A minibinder against a betaproteobacterial peroxiredoxin

The surface that this binder covers on its target, a thioredoxin-dependent peroxiredoxin from Betaproteobacteria, is made of a short stretch of strand and loop and a neighbouring helix. It mixes hydrophobic side chains with acidic ones. All structures and binding outcomes described here come from computation, and none from measurement.

The target sequence is: MLKAGQAAPMFVLPDADMELIDIAHFQGRNSLILFFYPRDGAPCCTLQATDFSDHEDEFARLDCQIFGISRDDCLKHAEFRDEHGISVRLLSDEEGVACRQYGVWQAREVNGVRKYGIVRSTFVIDKQGVLRLALYGVNAKGHALEMLRVVKELNS

The starting binder, a helical protein of 87 residues, is: SEELEKRMKEAIEEYDERLKELVEKVDEIDARKFRREALKLYKEIMDKSGFDKATRDELFAVFLEKQRAALAEFEEKEEELERRRRR

The binder's second helix lies against the target helix bearing Leu75 and Asp82, and its third helix covers the region around the target's Met18. Each variant mutates the working design, the best binder so far, and is compared with it.

The first variant changes Lys53 to Glu and Arg68 to Lys, both in the third helix. Lys53 rests against the target's Glu95, and Arg68 forms a salt bridge with its Glu19. The modelled interface deteriorates, and the variant has no reliable placement on the target. Glutamate might be repelled by Glu95, and lysine might replace arginine poorly, but the two effects cannot be separated.

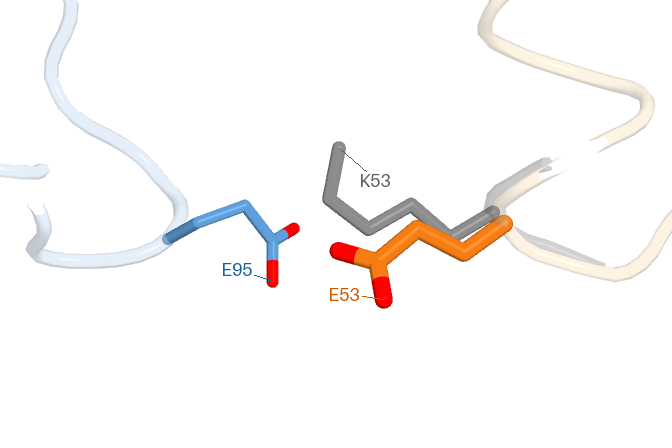
Lys53 to Glu near the target's Glu95, overlaid on the earlier pose, with the old side chain gray, the new one orange and target residues blue. These views use one predicted model apiece and draw its polar contacts as dashes; the text goes by what most predictions agree on, which may be fewer bonds.

Lys43 to Arg alters a second-helix residue that pairs with the target's Asp73 and leans on its Leu75. The result is a predicted loss, with the binding mode left uncertain. Since the charge is preserved, the broader tip of arginine may simply fit this site less well.

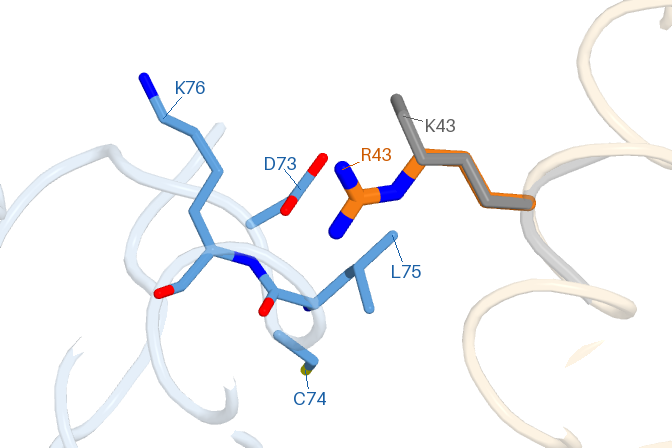
Lys43 to Arg, overlaid on the earlier pose, with the target's Asp73, Cys74, Leu75 and Lys76.

Another variant combines Leu39 to Trp, Lys40 to Tyr and Arg56 to Asn. On the target, Leu39 sits against Met18, Cys74 and Leu75, Lys40 touches Leu75, and Arg56 grazes Glu95. This is a poorer predicted binder, with no dependable pose. The new rings may crowd the surface around Leu75, although no single mutation can be blamed. The starting sequence remains the working design.

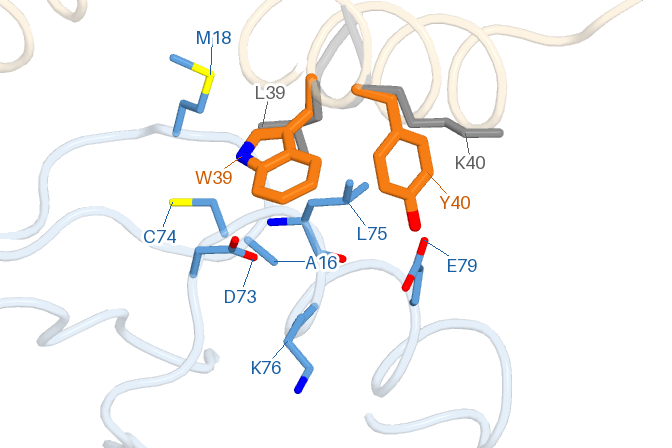
Leu39 to Trp and Lys40 to Tyr, overlaid on the earlier pose, with target residues including Met18, Cys74 and Leu75.

Glu24 to Lys, Arg32 to Pro and Ala61 to Val alter one position in each of the three helices. Only Arg32 has a steady contact, lying against the target's Asp82. The modelled interface improves greatly, and all three are carried forward. Pro32 only brushes Asp82, while Lys24 and Val61 make no lasting contact, so the contacts do not explain the gain. An effect on helix shape or packing is possible.

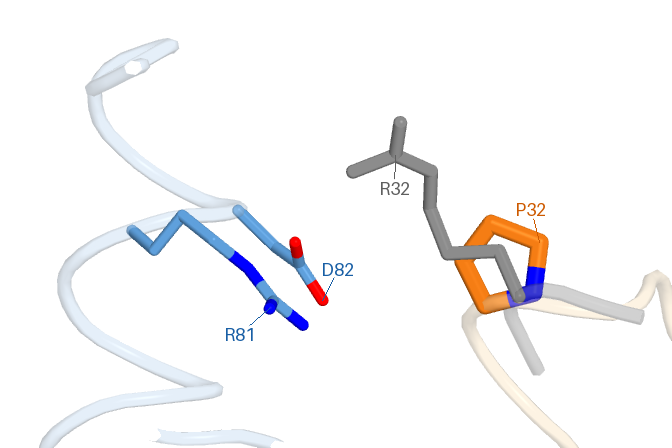
Arg32 to Pro beside the target's Arg81 and Asp82.

Arg36 to Ala and Lys40 to His both face the target helix. Arg36 lies along the target's Ala78 and Glu79 and forms a salt bridge with its Asp82, while Lys40 rests on its Leu75. A large predicted loss follows, and the binder's position becomes unclear. Trading long, positive side chains for shorter, largely neutral ones plausibly costs both packing and attraction to this acidic surface.

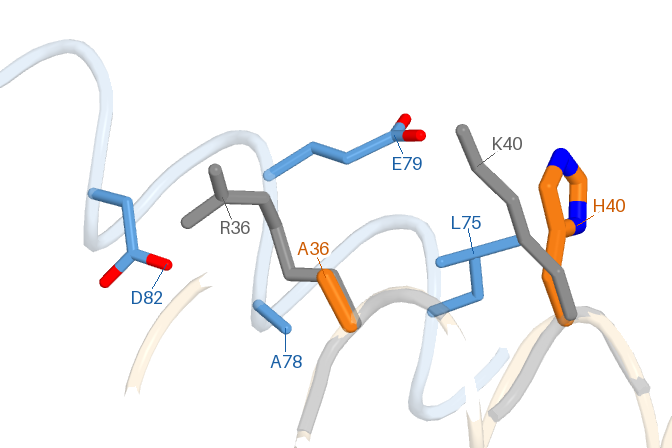
Arg36 to Ala and Lys40 to His, overlaid on the earlier pose, with the target's Leu75, Ala78, Glu79 and Asp82.

In the third helix, Leu64 to Phe replaces a side chain that touches the target's Met18. This mutation is expected to enhance affinity and joins the working design. Phe64 spreads over the target's Asp17, Met18 and Glu19, although the binder's Arg68 loses its salt bridge to Glu19. The wider coverage of a flat ring appears to outweigh that ion pair.

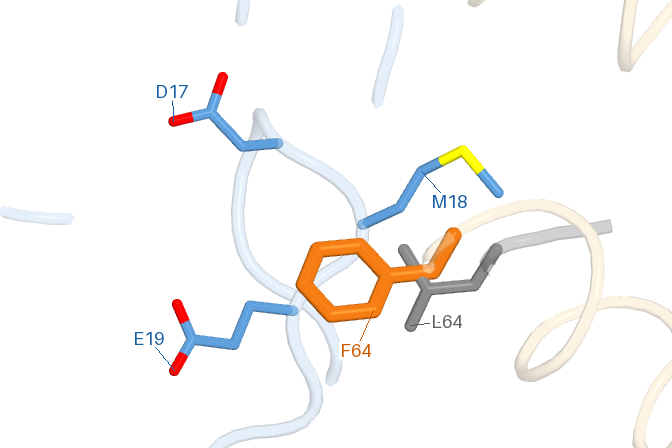
Leu64 to Phe with the target's Asp17, Met18 and Glu19.

One helical turn along, Gln67 to Tyr changes a residue in marginal contact with the target's Asp17 and Met18. The modelled interface deteriorates sharply, and no convincing pose emerges. The binder's Phe64 already covers those target residues, so a second ring may be competing for the same space.

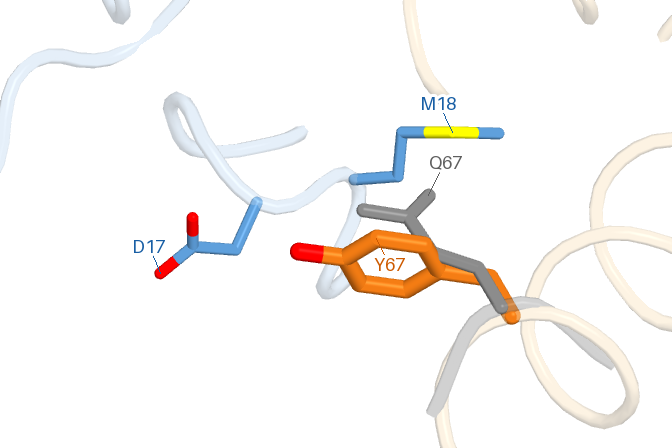
Gln67 to Tyr, overlaid on the earlier pose, with the target's Asp17 and Met18.

Pro32 to Leu, Lys40 to Phe and Lys43 to Met make the second helix more hydrophobic. Pro32 skims the target's Asp82, Lys40 touches its Leu75, and Lys43 pairs with its Asp73. The variant is a much poorer predicted binder and cannot be placed with confidence. Methionine cannot form the salt bridge, which is one likely cost, but the other mutations may also contribute.

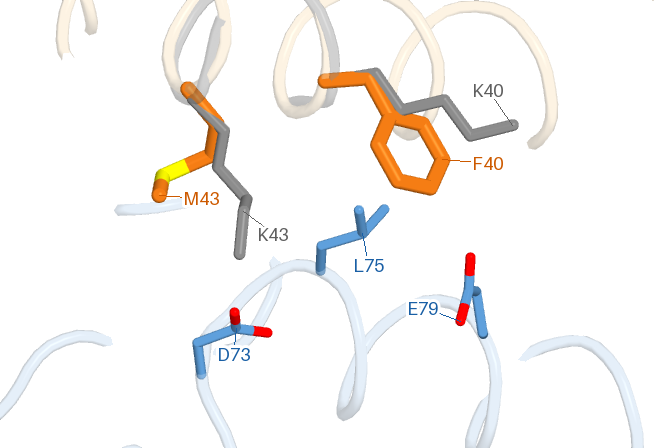
Lys43 to Met and Lys40 to Phe, overlaid on the earlier pose, with the target's Asp73, Leu75 and Glu79.

Glu37 to Leu changes a second-helix residue that has no regular contact with the target. It is expected to reduce affinity greatly. Leu37 makes no such contact either, so the interface offers no explanation; the glutamate may matter within the binder itself.

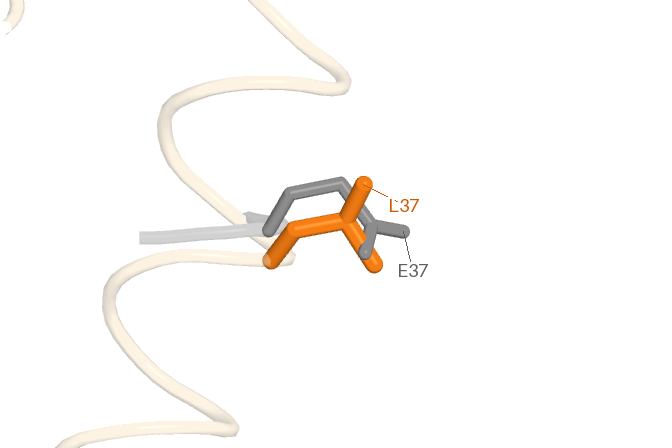
Glu37 to Leu, with no target residue near enough to be drawn.

Arg36 to Glu reverses the charge of the side chain that runs past the target's Ala78 and Glu79 to its Asp82. The predicted loss is large, and the pose is unresolved. A carboxylate here would face both Glu79 and Asp82, probably turning attraction into repulsion.

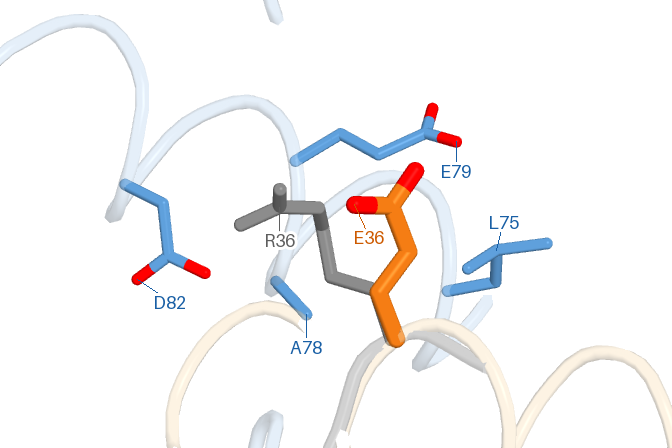
Arg36 to Glu, overlaid on the earlier pose, with the target's Leu75, Ala78, Glu79 and Asp82.

Gln67 to Glu exchanges an amide for an acid at the fringe of the target's Asp17 and Met18. The modelled interface deteriorates markedly, leaving no trustworthy arrangement. Because the shape hardly changes, negative charge near Asp17 is the likely cause.

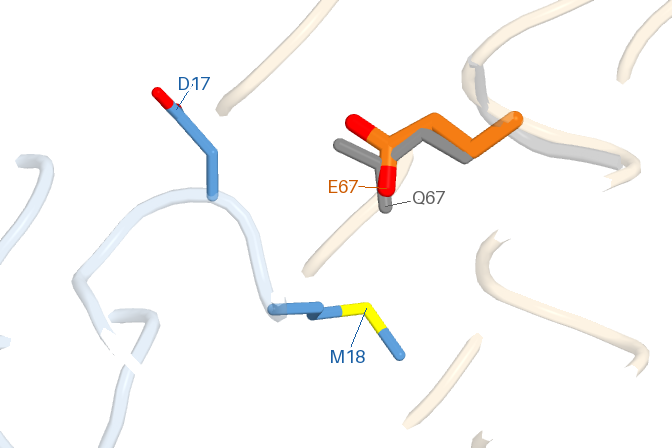
Gln67 to Glu, overlaid on the earlier pose, with the target's Asp17 and Met18.

Arg36 to Asn puts a short, neutral amide in place of the binder's salt bridge to the target's Asp82. This is a far poorer predicted binder, again without a settled pose. Repulsion is therefore unlikely to be the whole story at this position: the alanine, glutamate and asparagine variants all lack arginine's reach and positive charge.

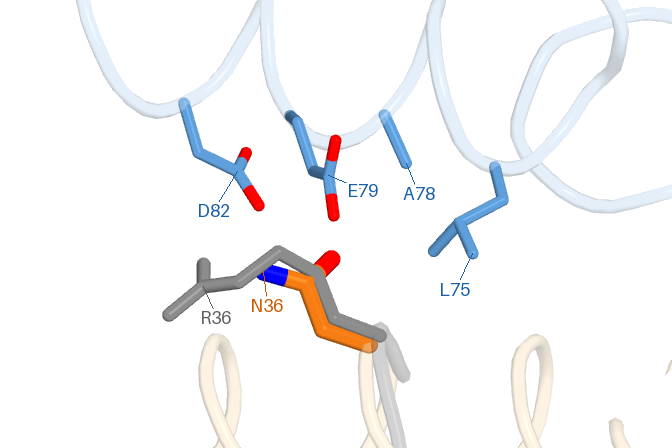
Arg36 to Asn, overlaid on the earlier pose, with the target's Leu75, Ala78, Glu79 and Asp82.

Lys43 to Glu and Phe64 to Tyr alter the partner of the target's Asp73 and the ring covering its Asp17, Met18 and Glu19. Together they bring a large predicted loss and an uncertain binding mode. Glu43 would confront Asp73 with a like charge, so the outcome says little about the added hydroxyl at position 64.

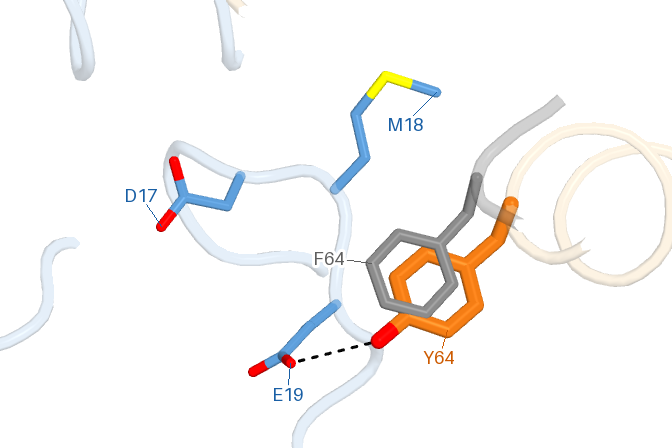
Phe64 to Tyr with the target's Asp17, Met18 and Glu19.

Lys43 to Gly removes the side chain that pairs with the target's Asp73. The modelled interface deteriorates. The binder adopts a different pose, in which Gly43 has no steady contact. With arginine also faring worse here, both the charge and the slim shape of lysine seem to help hold the binder in register.

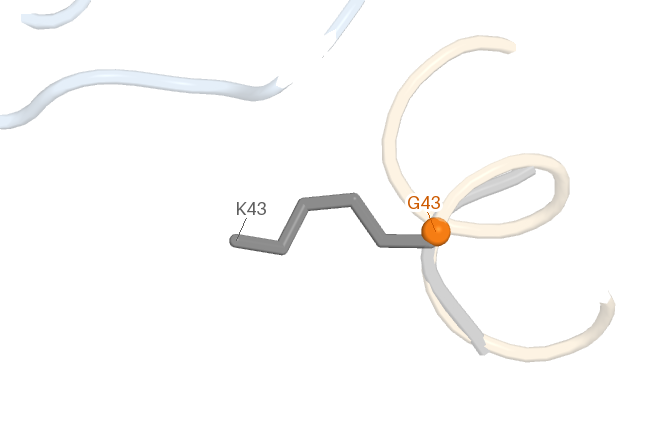
Lys43 to Gly, with the old binder overlaid on the new pose and no target residue near enough to be drawn.

Phe64 to Gly and Gln67 to Tyr change the ring lying over the target's Asp17, Met18 and Glu19 and the neighbour that grazes Asp17 and Met18. The pair gives a large predicted gain and is kept. Gly64 scarcely reaches Met18, while Tyr67 now lies against Asp17 and Met18, and the binder's Arg68 hydrogen-bonds to the Asp17 backbone. In the second helix, Pro32 settles against the target's Asp82, and Arg35 takes over the salt bridge to it from Arg36, which also leaves the target's Ala78. Since Tyr67 gave a large predicted loss beside Phe64, glycine probably makes room for it, though Gly64 is not tested alone.

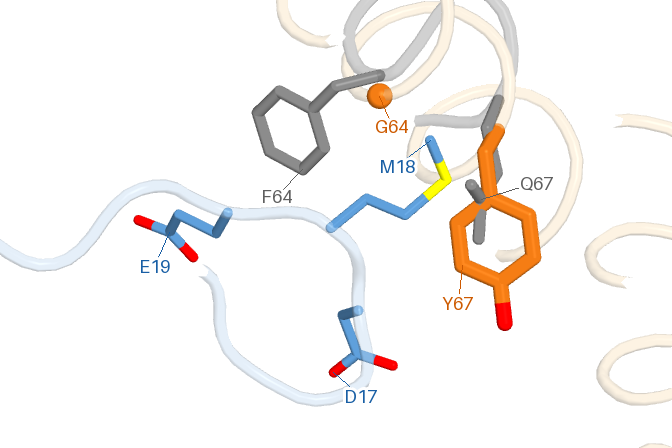
Phe64 to Gly and Gln67 to Tyr with the target's Asp17, Met18 and Glu19.

The best design overall thus carries Lys24, Pro32, Val61, Gly64 and Tyr67. It is a much better predicted binder than the start, and its interface is modelled with confidence.

Its sequence is: SEELEKRMKEAIEEYDERLKELVKKVDEIDAPKFRREALKLYKEIMDKSGFDKATRDELFVVFGEKYRAALAEFEEKEEELERRRRR

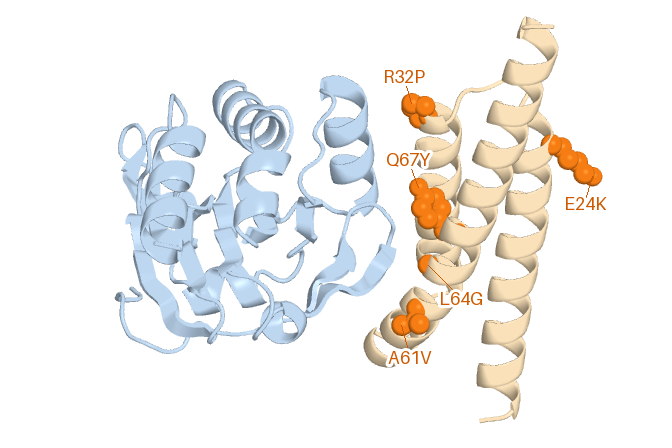
The final complex, with the target pale blue, the binder pale orange and the side chains that differ from the start as orange spheres.

On this target, the predictions favor hydrophobic cover for Met18 and Leu75, surrounded by positive side chains that meet the acidic residues. The binder's Leu39 spans both of these target residues, Tyr42 and Phe60 close around Met18, and Lys40 rests on Leu75, though none of these four is tested singly. The target's Asp17 and Met18 suit one aromatic ring, from binder position 64 or 67, and the best design pairs Tyr67 with Gly64. Lysine is preferred at position 43, opposite the target's Asp73, and arginine at 36, beside its Leu75 and Glu79. The binder's Arg35 and Lys53 pair with the target's Asp82 and Glu95, and Arg68 bonds to the backbone of its Asp17 and Met18. The predictions argue against acids facing this surface, shortening Arg36 or Lys43, and rings at both 64 and 67, and less clearly against added bulk around the target's Leu75. They also favor keeping the binder's Glu37, despite its lack of steady contact.